Researcher: A largely helical protein surface mixes methionines and tyrosines with charged and polar groups, so a binder has to bury the greasy parts while leaving the polar ones satisfied. How can a nanobody do that on ferredoxin-thioredoxin reductase subunit B from Selenomonadaceae?

The target is: MPDAPDYNSTYEPEANAARYGMRVNPKTYHVMSTLEKLGMNQTRFGAPYCPCLPNHSEDTICPCRYMREMKACRCGLYVRKDDVK

The starting nanobody is: QVQLVESGGGMVQPGGSLRLSCAASGFTRGYLSGSWVRRAPGKGPEWVSVIIVRSSTISYADSVEGRFTISRDNAKNTLYLQMNSLKPEDTALYYCARLPPPGTRARFYWGQGTQVTVSS

In silico complex, binder last:
Amino acid sequence: MPDAPDYNSTYEPEANAARYGMRVNPKTYHVMSTLEKLGMNQTRFGAPYCPCLPNHSEDTICPCRYMREMKACRCGLYVRKDDVK
Amino acid sequence: QVQLVESGGGMVQPGGSLRLSCAASGFTRGYLSGSWVRRAPGKGPEWVSVIIVRSSTISYADSVEGRFTISRDNAKNTLYLQMNSLKPEDTALYYCARLPPPGTRARFYWGQGTQVTVSS
Repeated sequence: MPDAPDYNSTYEPEANAARYGMRVNPKTYHVMSTLEKLGMNQTRFGAPYCPCLPNHSEDTICPCRYMREMKACRCGLYVRKDDVK
Repeated sequence: QVQLVESGGGMVQPGGSLRLSCAASGFTRGYLSGSWVRRAPGKGPEWVSVIIVRSSTISYADSVEGRFTISRDNAKNTLYLQMNSLKPEDTALYYCARLPPPGTRARFYWGQGTQVTVSS
């Protein structure tokens, strides 16, 4: 779509994780499934809204406000760096 | 350099058929999923169909279900939209959108579109 935002930064999860002090989920299947759902939301609704949050707003465009500010990612695309075993 | 090239559009009479193609070039690998979105004159974008490789999910907008079929050919890195029983309201610029497979930098790509015109 030539006149629409492309949201390509949403699909660069390693860069986002680094910027916000998190890690990408090491479960590769889950990561790719989540990215596919984000792509589906972008084509259907015009932006890559988080598939695990109920609202479609600027706050829920991935990486959502809760991930950026509270280090909380409902879908588990991003996980905290906490390394407790 | 990754490019998506749509083709297969044209003019057709009501009740006719067209098959759209979306070829990916510059990929050394396949792709995970794809969508078709259309924009009719004077209207905003309307989602048409999606295919999600990982979940083997195919879905259609209500307005095209039963008439359109999305498919893919991984060997050719190509996504298809078979459009049957075409109606004047299907007249639009049709875009494909693609997400690359695991192991590459994930990046969402759009083509430039192919025009479909359904008119007597």

Modeller: All structures and outcomes here are computed predictions, untested by experiment. Numbering is sequential along each chain rather than by an antibody scheme. Each candidate alters the reference, meaning the best nanobody so far.

Researcher: What does p.Leu99Gly do in CDR3?

Modeller: It is predicted to be very harmful. Leu99 rests against the target's Tyr11 and Leu35, and with glycine no reliable binding pose emerges. Removing the side chain probably leaves a hydrophobic gap and loosens the loop.

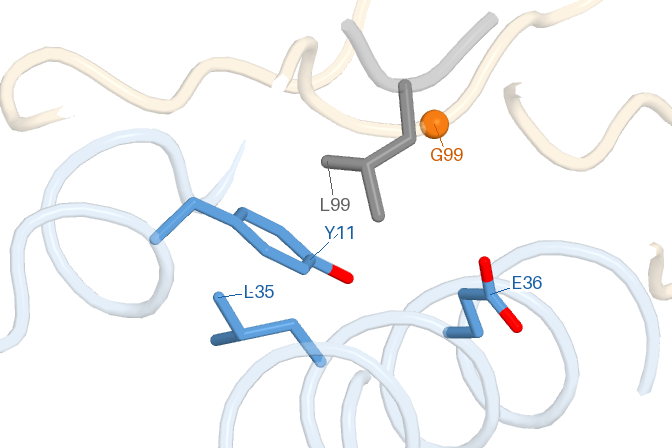
Substitution p.Leu99Gly, with the old side chain in gray, the new residue in orange and target Tyr11, Leu35 and Glu36 in blue. In every panel, a dashed line is a polar contact in that particular model; the text goes by what most predictions agree on, which may be fewer bonds.

Researcher: And p.Arg54Phe/p.Phe108Asn?

Modeller: The modelled interface deteriorates sharply, leaving the nanobody's placement uncertain. In the reference, CDR2's Arg54 meets target Tyr29 and Met32. CDR3's Phe108 covers target Tyr11, Gly39, Gln42 and Thr43, with a backbone hydrogen bond to Asn8. Either substitution could be responsible.

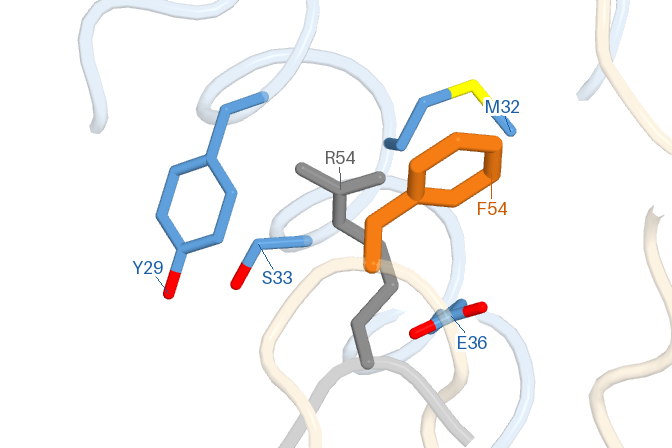
Substitution p.Arg54Phe beside target Tyr29, Met32, Ser33 and Glu36.

Researcher: How does p.Leu32Thr fare in CDR1?

Modeller: It is predicted to be harmful. Leucine lies against target Met32 and Glu36, while threonine holds no lasting contact, perhaps because it is shorter and more polar. The binder's Ser33 settles against target Glu36 without making up the loss.

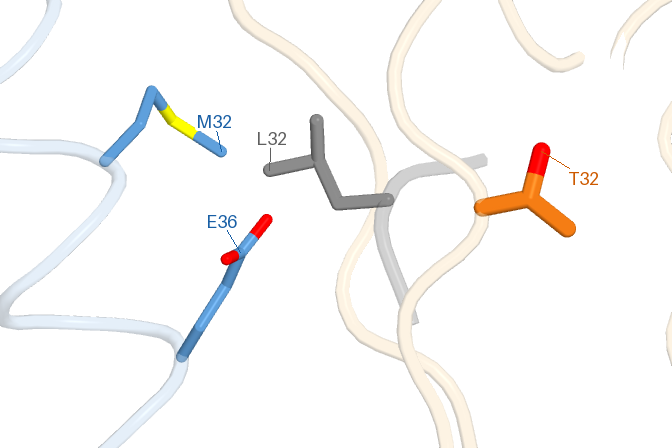
Substitution p.Leu32Thr beside target Met32 and Glu36.

Researcher: What about p.Ser35Thr/p.Arg54Leu?

Modeller: This pair is predicted to be very harmful, with no dependable pose. CDR1's Ser35 hydrogen-bonds to target Thr43 in the reference. Threonine's extra methyl might crowd that spot, but its effect cannot be separated from the CDR2 change.

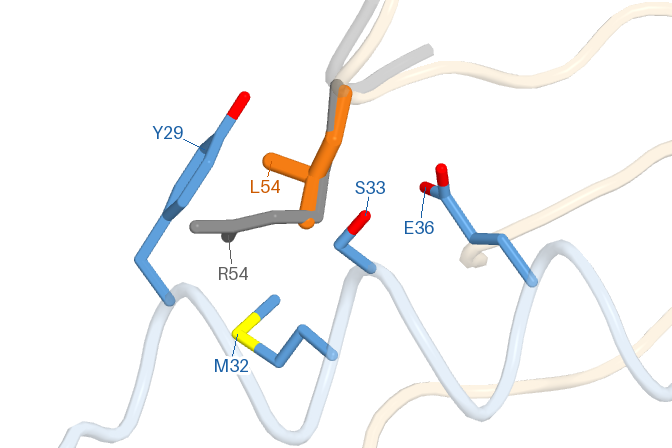
Substitution p.Arg54Leu with target Tyr29, Met32, Ser33 and Glu36.

Researcher: What happens with p.Ser33Leu/p.Arg54Ile?

Modeller: The modelled interface improves, and this candidate becomes the reference. The binder's Ser33 only grazes target Glu36, whereas Leu33 reaches target Gly39 and Met40. Ile54 keeps target Tyr29 and trades Met32 for Glu36, and the binder's Val53, Ile54 and Ser55 gain backbone hydrogen bonds to that glutamate. Both added burial and a better satisfied carboxylate may contribute.

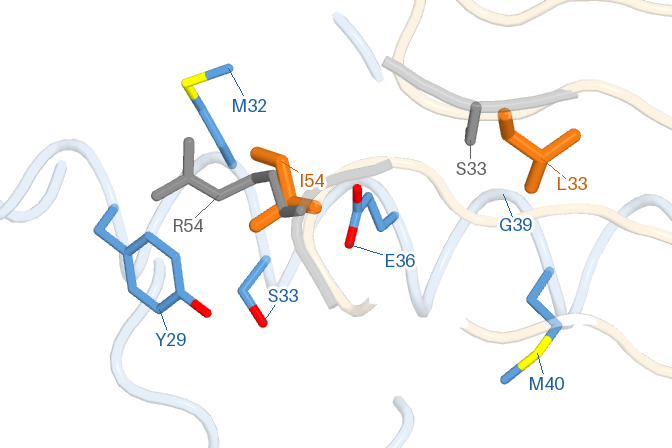
Substitutions p.Ser33Leu/p.Arg54Ile with target Tyr29, Met32, Ser33, Glu36, Gly39 and Met40.

Researcher: And p.Pro101Tyr in CDR3?

Modeller: It is predicted to be helpful and is carried forward. Proline brushes target Met32, and tyrosine has no steady contact in this candidate, so its own contacts don't explain the gain. Elsewhere, Ile54 picks up target Ser33, and Phe108 recovers its backbone hydrogen bond to target Asn8. Replacing proline may let the loop settle differently.

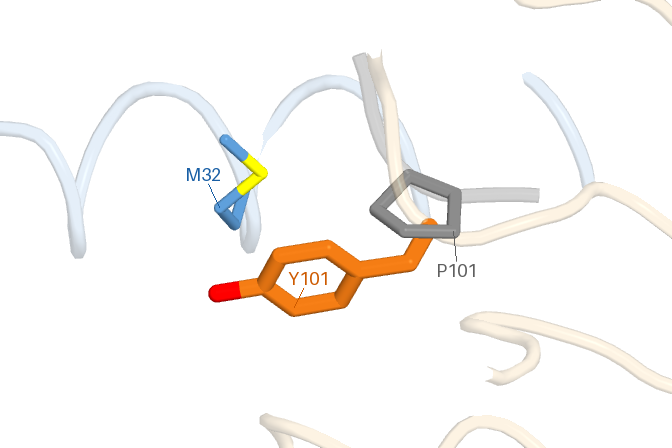
Substitution p.Pro101Tyr near target Met32.

Researcher: What does p.Ile54Val do?

Modeller: The modelled interface deteriorates. Valine retains target Tyr29 and Glu36, including the backbone hydrogen bond, but loses Met32 and Ser33 on the same helix. Isoleucine's extra carbon appears to supply useful reach.

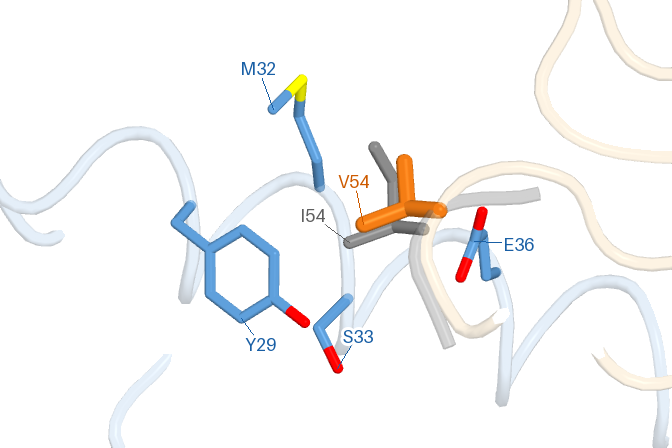
Substitution p.Ile54Val with target Tyr29, Met32, Ser33 and Glu36.

Researcher: How about p.Leu32Val/p.Arg107Tyr?

Modeller: Together they are predicted to be very harmful. Val32 gives up leucine's contact with target Met32 and only skims Glu36. In CDR3, Tyr107 keeps arginine's contact with target Asn8 and adds a hydrogen bond to Glu12, but the binder's Ala106 loses target Tyr11. The new bond seemingly cannot offset the lost packing.

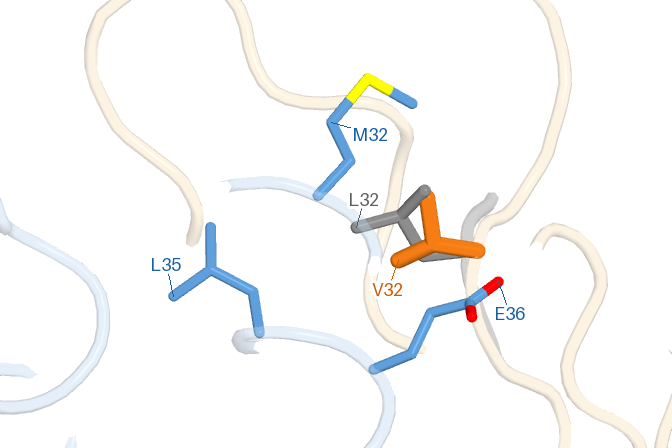
Substitution p.Leu32Val near target Met32, Leu35 and Glu36.

Researcher: And p.Leu33Tyr/p.Phe108Ala?

Modeller: The modelled interface deteriorates severely, and no trustworthy pose remains. Tyrosine may be too bulky where Leu33 meets target Gly39 and Met40, while alanine removes the ring lying across target Tyr11, Gly39, Gln42 and Thr43. Neither effect is isolated.

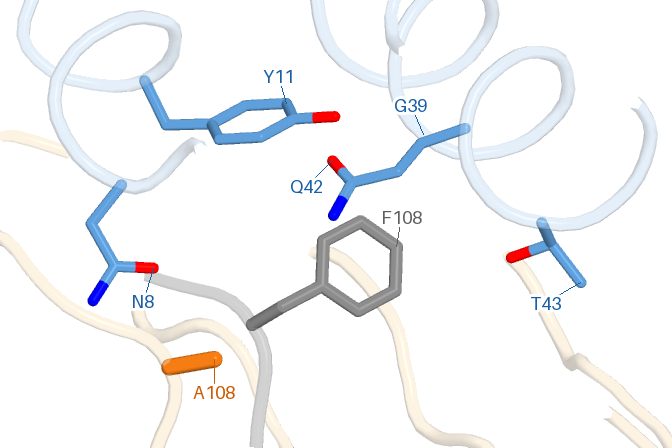
Substitution p.Phe108Ala with target Asn8, Tyr11, Gly39, Gln42 and Thr43.

Researcher: What comes of p.Arg107Leu/p.Phe108Ser?

Modeller: The combination is predicted to be very harmful, and the nanobody cannot be placed reliably. It replaces both the arginine against target Asn8 and the adjacent ring. A small polar serine plausibly buries too little, though Leu107 may share the blame.

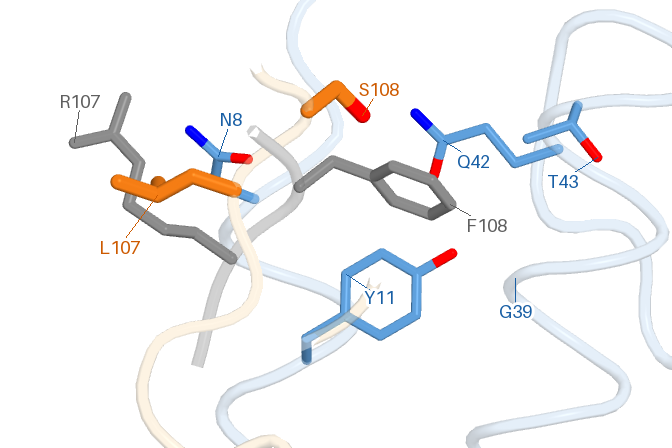
Substitutions p.Arg107Leu/p.Phe108Ser laid onto the earlier design's pose, with target Asn8, Tyr11, Gly39, Gln42 and Thr43.

Researcher: What about p.Ile52His/p.Arg105His?

Modeller: The modelled interface deteriorates greatly. CDR2's His52 touches target Glu36 and Met40, as isoleucine does, while CDR3's His105 loses arginine's faint contact with target Glu12. Although Leu32 gains target Leu35, Ser35 stops packing against target Thr43, Ile54 leaves target Ser33, and Ser55 loses a hydrogen bond to target Glu36. That spread suggests a shifted fit.

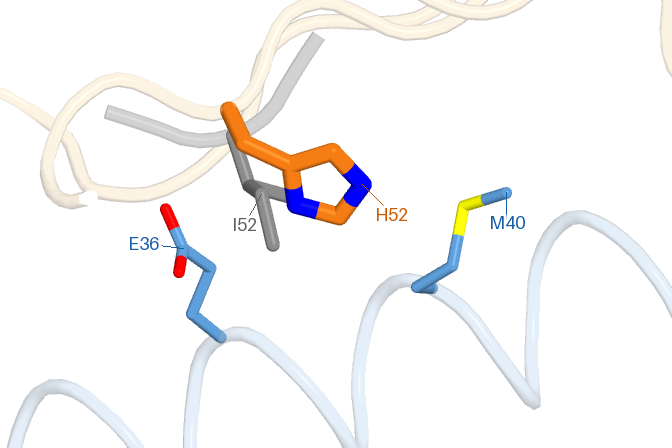
Substitution p.Ile52His beside target Glu36 and Met40.

Researcher: And p.Phe108Leu?

Modeller: The modelled interface improves greatly, making this the reference. Leucine keeps target Gln42 and Thr43 but gives up Tyr11, Gly39 and the backbone hydrogen bond to Asn8. Meanwhile, framework residues Val37 and Trp110 gain contact with target Thr43, and Leu99 with target Leu35. A smaller, still hydrophobic side chain may let its neighbours sit closer.

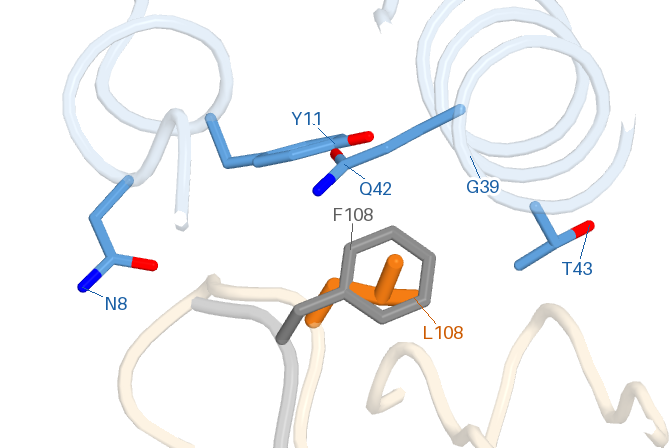
Substitution p.Phe108Leu with target Asn8, Tyr11, Gly39, Gln42 and Thr43.

Researcher: How does p.Ile54His/p.Ala106Ser fare?

Modeller: It is predicted to be very harmful. His54 adds a hydrogen bond to target Glu36 but loses target Met32 and Ser33, while Ser106 keeps alanine's contact with target Tyr11. Val53 and Ser55 lose their backbone bonds to target Glu36, and Val37 leaves target Thr43. Leu32 reaching target Glu36 and Arg107 hydrogen-bonding to target Asn8 do not compensate. Histidine may disturb how CDR2 cradles the glutamate, though serine could also matter.

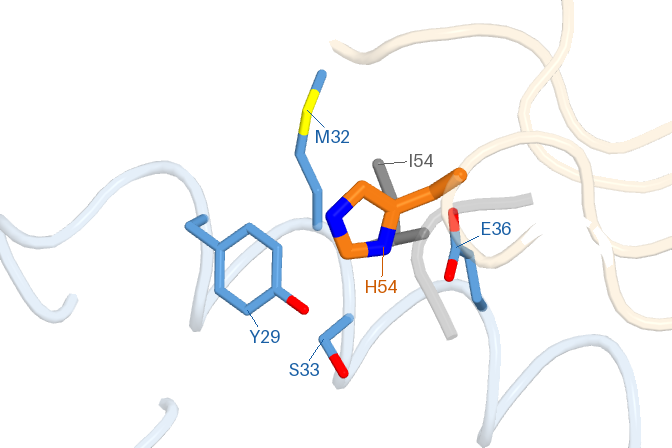
Substitution p.Ile54His with target Tyr29, Met32, Ser33 and Glu36.

Researcher: What does p.Leu32Ile/p.Val53Ile do?

Modeller: It is predicted to be harmless, with no clear gain, so the reference stays. Ile32 contacts target Glu36 instead of Met32, and Arg105 loses its salt bridge to target Glu12. Ile53 preserves valine's bond to target Glu36, as seems reasonable for a backbone interaction.

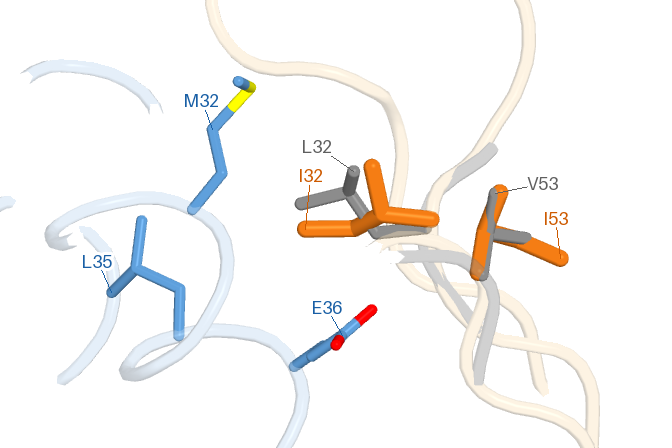
Substitutions p.Leu32Ile/p.Val53Ile near target Met32, Leu35 and Glu36.

Researcher: And p.Ala97Lys/p.Leu99Ile in CDR3?

Modeller: The modelled interface deteriorates sharply, with no credible pose. In the reference, Ala97 scarcely reaches target Thr43, and Leu99 lies against target Tyr11 and Leu35. Lysine might force a charge into a tight space, or isoleucine's branching might spoil the packing.

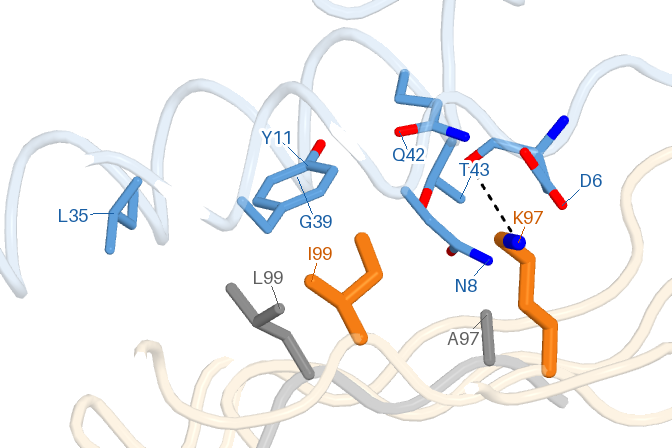
Substitutions p.Ala97Lys/p.Leu99Ile with target residues including Tyr11, Leu35 and Thr43.

Researcher: What about p.Leu32Trp/p.Ser35Leu?

Modeller: These are predicted to be very harmful together, leaving the pose unresolved. Tryptophan adds considerable bulk where Leu32 meets target Met32, and replacing Ser35 removes a hydroxyl beside its hydrogen-bond partner, target Thr43. Crowding at either position is plausible.

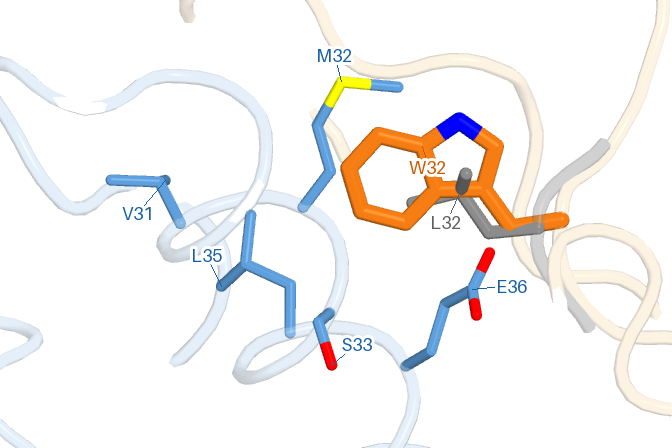
Substitution p.Leu32Trp with target Val31, Met32, Ser33, Leu35 and Glu36.

Researcher: Which design comes out best overall?

Modeller: The one carrying p.Ser33Leu/p.Arg54Ile/p.Pro101Tyr/p.Phe108Leu. Its interface is confidently modelled and greatly improved over the start, and here Tyr101 does rest against target Met32.

Its sequence is: QVQLVESGGGMVQPGGSLRLSCAASGFTRGYLLGSWVRRAPGKGPEWVSVIIVISSTISYADSVEGRFTISRDNAKNTLYLQMNSLKPEDTALYYCARLPYPGTRARLYWGQGTQVTVSS

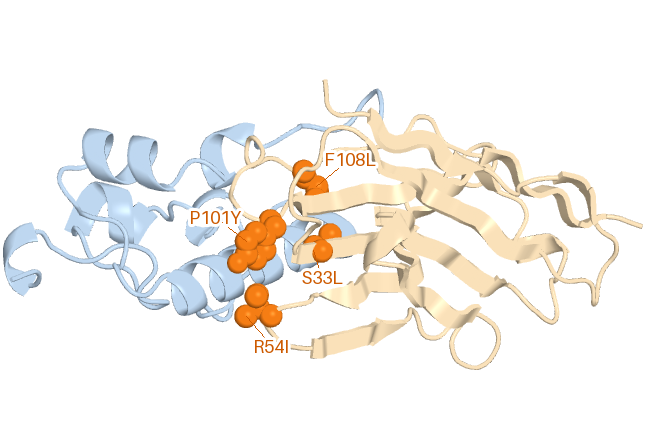
The whole final complex, with the target pale blue, the binder pale orange and side chains that differ from the start as orange spheres.

Researcher: So what does this target want from a binder?

Modeller: The predictions favor medium-sized aliphatic side chains along the target's helical face: Leu32 on target Met32, Leu33 and Ile52 on target Met40, Ile54 spanning target Tyr29 to Glu36, Leu99 on target Tyr11 and Leu35, and Leu108 on target Gln42 and Thr43. The framework's Val37 and Trp110 cover target Met1 and Thr43.

The favored design also gives polar groups partners: the backbone of binder residues 53 to 55 for target Glu36, the small Ser35 for target Thr43, and Arg39 and Arg105 for target Asp3 and Glu12, respectively.

On the binder, the predictions argue against glycine at 99, threonine at 32 and valine at 54. Tiny or polar residues at 108, histidine at 52 or 54, and added bulk at 35 or 97 also look unfavorable, though only paired substitutions support that. Overall, they favor a side chain that lets its neighbours fit over one that merely touches more of the target.